# Fitting a minibinder to a basic, loop-rich site on a phage protein

How does a helical binder grip a surface made mostly of loops, where positively charged lysines and arginines lie among serines, exposed backbone and greasy isoleucines? That is the problem posed by this site on a phage protein from Bacillaceae.

Target sequence: MKKKTIDQYMTIIEAAYRWGVPVDTLKNKLKPSIISQRELTQKLIDEGLIKFFQAPEKKRKDWIISAAAMDRWFGEKNNV

Starting 80-residue minibinder: SLLKRRVIRRADDVLDRIDDIIDDSDSDKIQNQANDHDEKIQSIGLKVAATDDDKKIAKLGKRLLVNKKAYDKWVAENLN

Predicted starting complex, target first:
């Protein structure tokens, strides 16, 4: 039985917990200012696998991550 | 080139820390100051990425070190 669509999208904390990776390891994949990583991050955004919201005049980005993005980075995991 | 990768890595190391500062701070002043350092360092890194001229890369690498020293001073004065 397929999970509900919304369960395939997560905050950083939930994604780290479900895939068993440190939060800082996951944050490193979400830093779009990093010169060596910009194109890869933009590609994942364009594919609809991750997104962020940045409130007007704020510098912080709030990320939403798909299960597909997590599988691509860390390999397929069962739910915990 | 090896020099190009080293200079970009140095820029990315600082940009990584600045992203963490922005994420962790509740102060608009600190976020704006951190972003100012980020813009200067990212601009240098992008110029390095855009060229294969080792002489230009070396000059940009020296500029990066000046800007990193200014960033280190700012951190010491405002975040300790």
């Amino acid at each position: 039985m397929k999970k509900k669509t919304i369960d395939q999208y997560m905050t950083i904390i939930e994604a780290a917990y479900r895939w068993g990776v440190p939060v800082d390891t996951l944050k490193n994949k979400l830093k779009p200012s990093i010169i060596s990583q910009r194109e890869l991050t933009q590609k994942l955004i364009d594919e609809g696998l991750i997104k962020f919201f940045q409130a007007p005049e704020k510098k912080r980005k709030d990320w939403i991550i798909s299960a597909a993005a997590m599988d691509r980075w860390f390999g397929e995991k069962n739910n915990v | 080139s090896l020099l190009k990768r080293r200079v970009i890595r140095r820029a990315d190391d600082v940009l990584d820390r600045i992203d963490d500062i922005i994420d962790d701070s509740d102060s608009d002043k600190i976020q704006n100051q951190a972003n100012d350092h980020d813009e200067k360092i990212q601009s240098i890194g992008l110029k390095v990425a855009a060229t294969d001229d080792d002489k230009k890369i070396a000059k940009l690498g020296k500029r990066l070190l000046v800007n990193k020293k200014a960033y280190d001073k700012w951190v010491a004065e405002n975040l300790n």

All structures and binding outcomes here come from computation, not experiment. Each step makes substitutions in the incumbent, the best design so far, and they are carried forward only if the variant beats it. Substituted residues are always the binder's.

## Step 1: D12S/D20P

In the binder's first helix, D12 rests against target I34 and I35, and hydrogen-bonds to the I35 and S36 backbone and the S36 side chain. D20 forms a salt bridge with target K31. Is D12S/D20P predicted to bind more poorly?

Result: Yes, far more poorly, with no reliable bound model. Serine may fall short of the loop, and proline both removes a charge and may distort the helix, but their effects cannot be separated here.

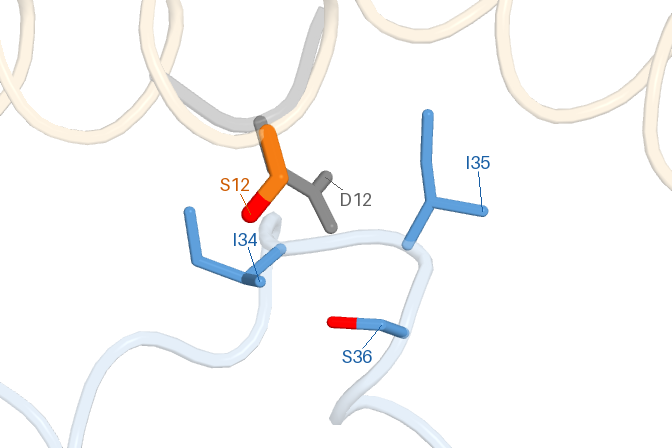
D12S laid onto the earlier design's pose, with the old side chain gray, the new one orange and target I34, I35 and S36 blue. In every panel, a dashed line is a polar contact in that particular model; the text follows the consensus of the predictions, so the two can differ.

## Step 2: D23T/G45N

The backbone of D23, in helix 1, hydrogen-bonds to target R60, while G45, in helix 2, grazes target I35. If we make D23T/G45N, do we lose affinity?

Result: Yes, predicted affinity falls sharply, and the binder's placement becomes uncertain. Lost charge near R60 or crowding near I35 could be responsible.

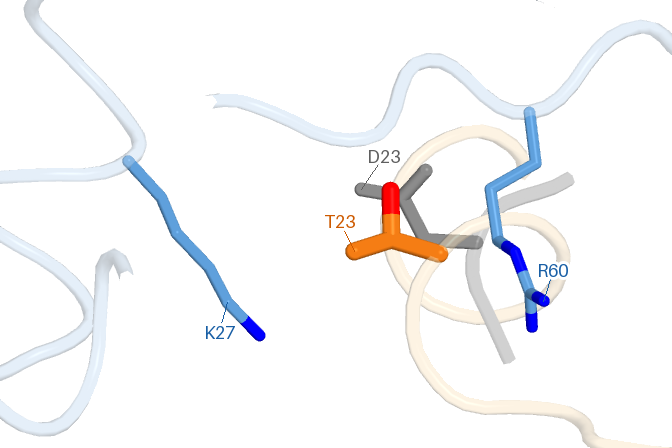
D23T with target K27 and R60.

## Step 3: D16S

D16, in helix 1, lies against target K31, making a salt bridge and a backbone hydrogen bond. Is modelled binding lower or higher after D16S?

Result: Much higher, and this variant becomes the incumbent. S16 keeps the backbone bond and trades the salt bridge for a hydrogen bond to K31. Target S33 gains packing from binder L15 and a hydrogen bond from binder Q42. The smaller side chain may let the helix settle closer to the loop.

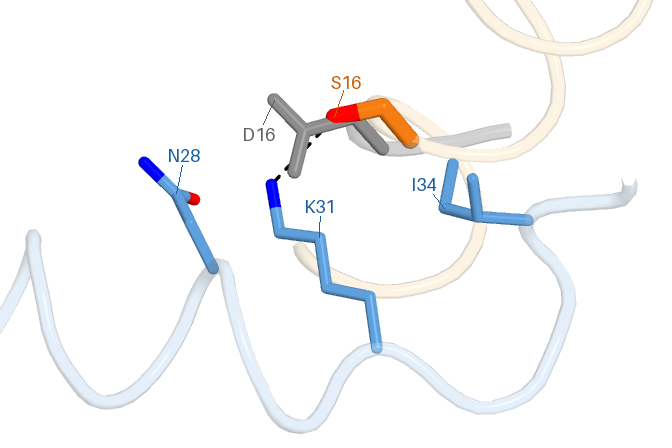
D16S with target N28, K31 and I34.

## Step 4: L46F

L46, in helix 2, packs against target I35 and R38. Does L46F reduce binding?

Result: Yes, predicted binding declines, so leucine stays. Phenylalanine touches the same residues, but its rigid ring may fit them less well.

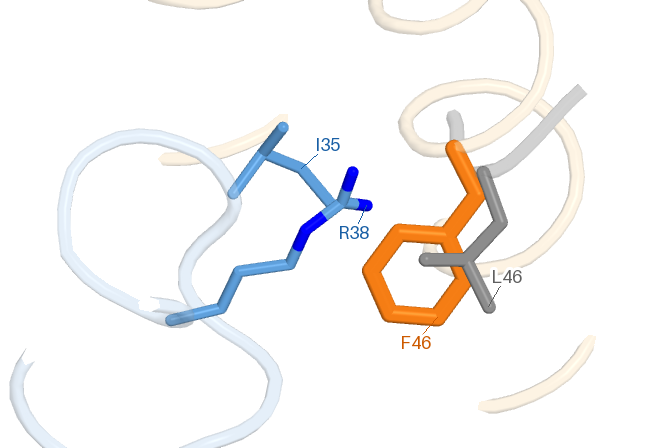
L46F with target I35 and R38.

## Step 5: D12T/D19W

D12 holds the target loop from I34 to S36. D19, also in helix 1, touches target K31, P32 and S33, hydrogen-bonding to the backbone and side chain of S33. Is D12T/D19W a gain or a loss?

Result: A large predicted loss, leaving no dependable complex. Threonine may not reproduce aspartate's bonds, and tryptophan puts bulk where a carboxylate accepted hydrogen bonds. Either could suffice.

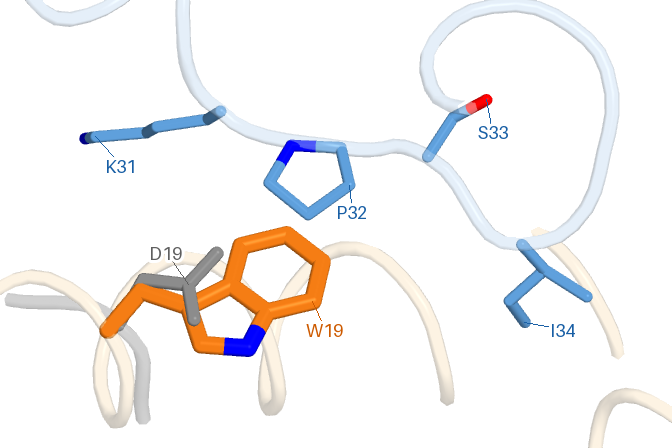
D19W with target K31, P32, S33 and I34.

## Step 6: Q42F/G45A

Q42, in helix 2, leans on target S33 and hydrogen-bonds to S33 and R38. G45 skims target I35. A colleague expects Q42F/G45A to bind more poorly; does the prediction agree?

Result: Yes, by a wide margin, and no clear binding arrangement emerges. Phenylalanine cannot make glutamine's hydrogen bonds, and alanine may crowd I35, though neither is tested alone.

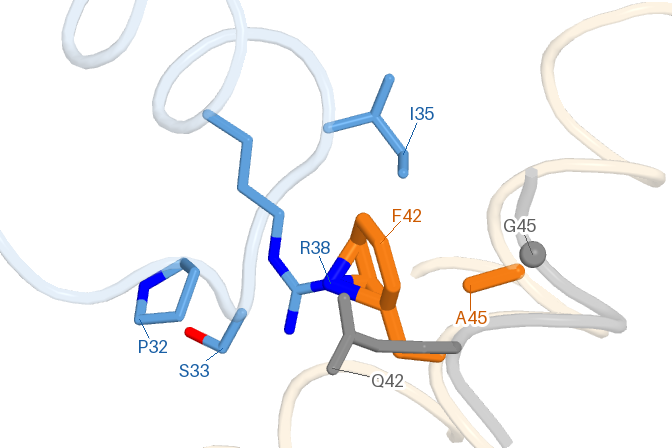
Q42F/G45A with target P32, S33, I35 and R38.

## Step 7: D20Q

D20 pairs its charge with target K31. Does D20Q cost affinity?

Result: Yes, computed affinity drops steeply, and the complex is no longer modelled reliably. Glutamine is polar and comfortable in helices, so the missing negative charge is the likely cause.

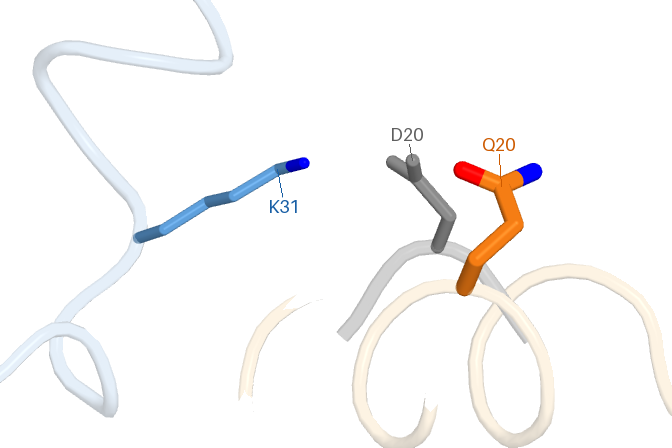
D20Q with target K31.

## Step 8: L46G

L46 covers target I35 and R38. Is binding expected to be lower or higher after L46G?

Result: Much lower. Glycine only brushes I35 and may also loosen the helix. Together with L46F, this suggests a place for a medium-sized hydrophobic side chain.

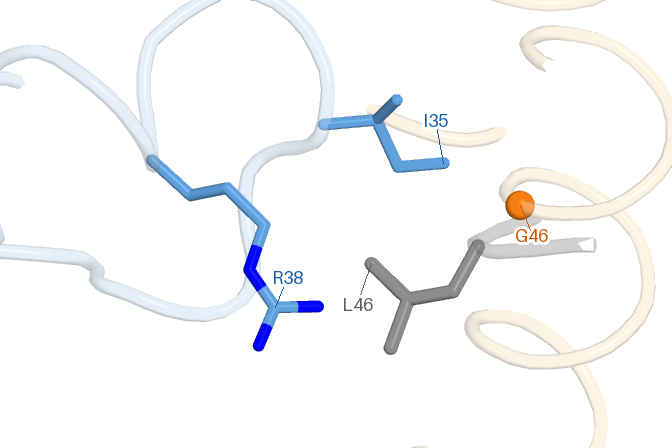
L46G with target I35 and R38.

## Step 9: S16H/N35E

S16 hydrogen-bonds to target K31, and N35, in helix 2, sits against target K59. Would you call S16H/N35E a gain or a loss?

Result: A heavy predicted loss, without a trustworthy bound structure. Histidine may be too bulky at position 16, but the glutamate could also contribute.

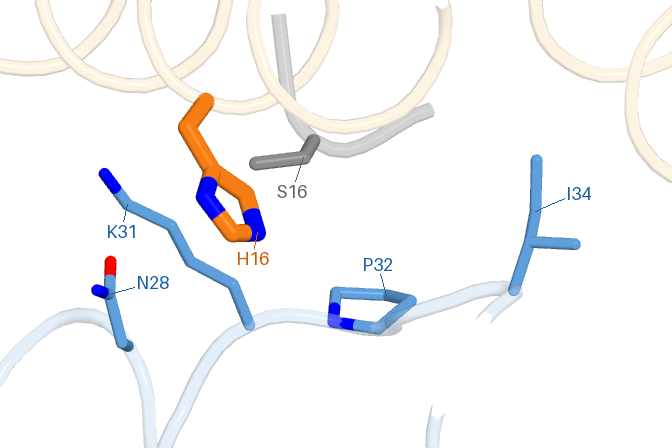
S16H with target N28, K31, P32 and I34.

## Step 10: D19E/N35A

D19 lies along target K31, P32 and S33 and hydrogen-bonds to S33, while N35 touches target K59. Is it true that D19E/N35A binds more poorly than the incumbent?

Result: No, it is predicted to bind more strongly, and both substitutions join D16S in the incumbent. E19 keeps the S33 hydrogen bonds but packs only against K31, and A35 still touches K59. Binder Q42 shifts its hydrogen bond from the side chain of S33 to its backbone. Binder I22 loses contact with target R60, and binder Q31 loses a hydrogen bond to the K59 backbone. Glutamate and alanine both favor helices more than the residues they replace, which may help, but neither can be credited alone.

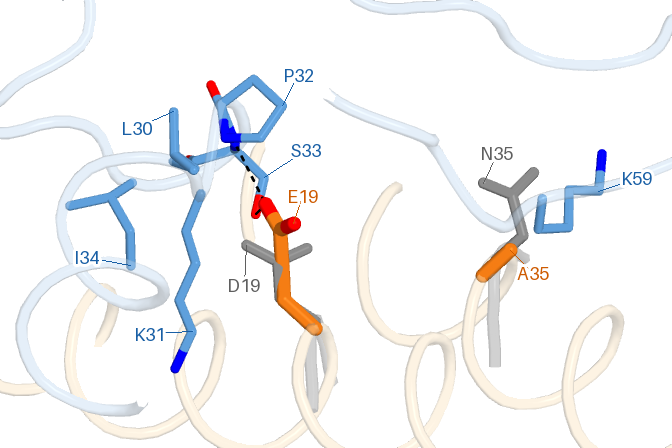
D19E/N35A with target L30, K31, P32, S33, I34 and K59.

## Step 11: D12Q

D12 hydrogen-bonds to the target loop at I35 and S36. If we make D12Q, do we lose affinity?

Result: Yes, predicted affinity falls greatly, and the binder has no well-defined position. This single substitution suggests that the loop needs aspartate's short reach, its charge, or both.

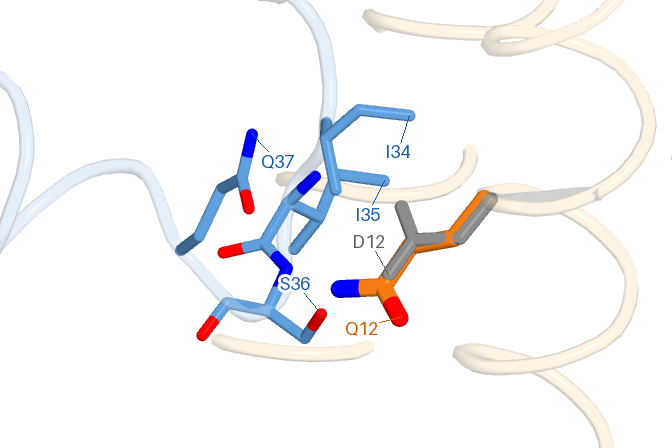
D12Q laid onto the earlier design's pose, with target I34, I35, S36 and Q37.

## Step 12: D26F

D26, in the loop between the binder's first and second helices, makes glancing contact with target R60. Does modelled binding fall or rise with D26F?

Result: It falls. F26 finds no lasting partner, and although binder E19 gains contact with target P32, binder D23 and S25 lose their backbone hydrogen bonds to R60. Aspartate may shape this turn or attract the arginine.

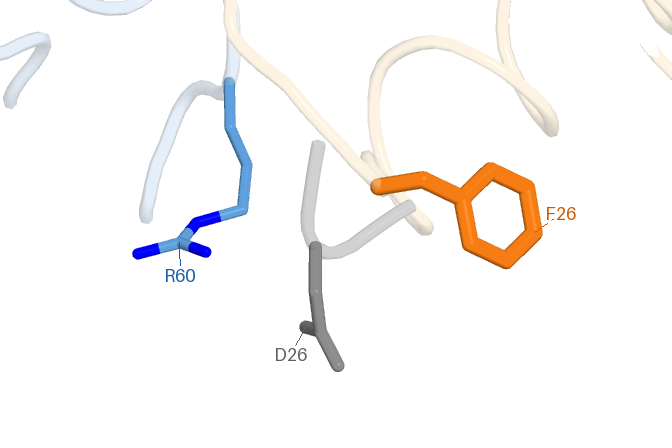
D26F with target R60.

## Step 13: D38F

D38, in helix 2, hydrogen-bonds to target S33. Does D38F reduce binding?

Result: Yes, the predicted reduction is large. F38 makes no consistent target contact, and S33 also loses its hydrogen bonds with binder E19 and its packing with binder Q42. The polar contacts around S33 appear to depend on one another.

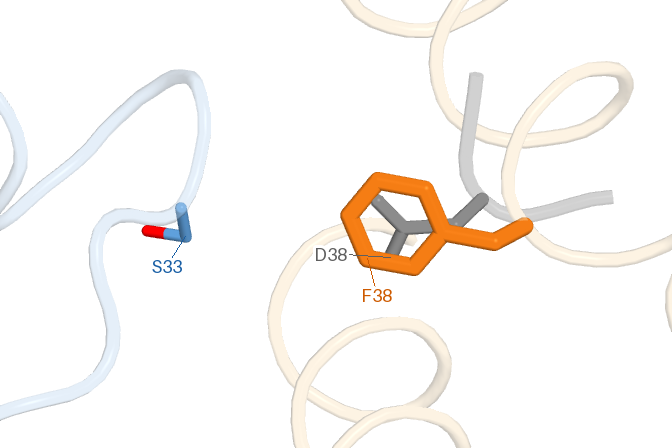
D38F with target S33.

## Step 14: S16Q

S16 bonds to target K31 through both backbone and hydroxyl. In your view, is S16Q a gain or a loss?

Result: A predicted loss. Q16 keeps the backbone bond, lies against K31 and adds a hydrogen bond to target N28, while binder E19 picks up target P32. Added contacts need not help: as with D16S, the smaller side chain seems to fit better.

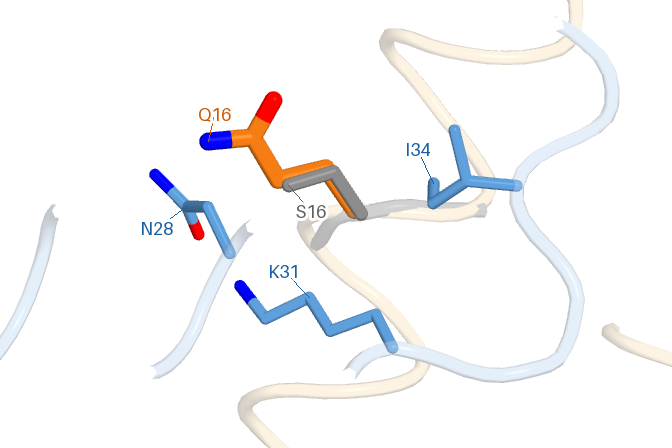
S16Q with target N28, K31 and I34.

## Step 15: Q42R

Q42 rests on target S33 and hydrogen-bonds to its backbone. Should we expect Q42R to bind more poorly, as a colleague suggests?

Result: Yes, computed binding is far weaker. R42 bonds to both the backbone and side chain of S33, and binder I22 regains target R60. However, binder E19 loses its bond to the S33 backbone, and binder D38 its bond to S33. Arginine probably disrupts this network, and its charge may suit the basic site poorly.

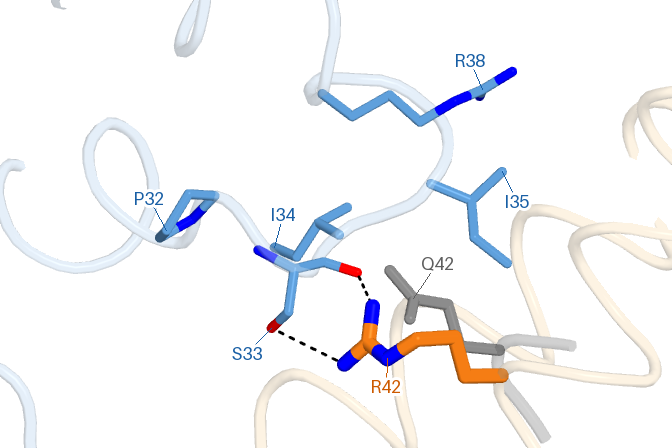
Q42R with target P32, S33, I34, I35 and R38.

## Step 16: I22W

I22, in helix 1, packs against target K59. Is predicted binding lower or higher after I22W?

Result: Far lower. W22 still touches K59, and binder E19 gains packing with target S33, so the contacts do not explain the drop.

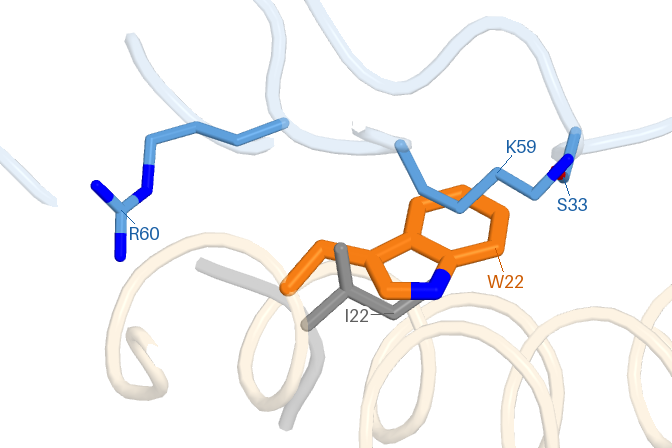
I22W with target S33, K59 and R60.

## What this target wants from a binder

The best design overall carries D16S/D19E/N35A and is predicted to bind far better than the start, with a confidently modelled interface.

Final sequence: SLLKRRVIRRADDVLSRIEDIIDDSDSDKIQNQAADHDEKIQSIGLKVAATDDDKKIAKLGKRLLVNKKAYDKWVAENLN

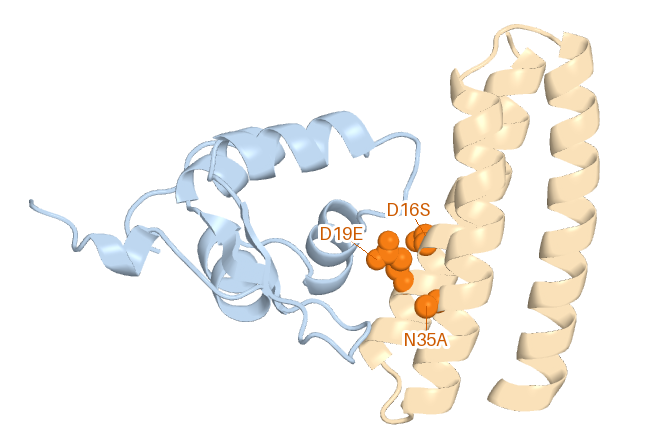
The final complex, with the target pale blue, the binder pale orange and side chains that differ from the start as orange spheres.

The predictions favor a closely fitted polar grip on the target loop from K31 to S36. On the binder, that means aspartate at 12 for the loop backbone, a small serine at 16 and a negative charge at 20 for target K31, and hydrogen-bonding E19, D38 and Q42 around target S33.

They also favor moderate hydrophobic size, with leucine at binder position 46 against target I35 and R38, and isoleucine at 22 against target K59. Binder I8 and L15 touch I35 too, but are never varied. Binder A35 is supported only in combination with E19, and binder D26 seems to help the neighboring backbone hold target R60.

The predictions argue against aromatic side chains at binder positions 22, 26, 38 and 46, glycine at 46, arginine at 42, larger residues at 16, and giving up the aspartates at 12 and 20.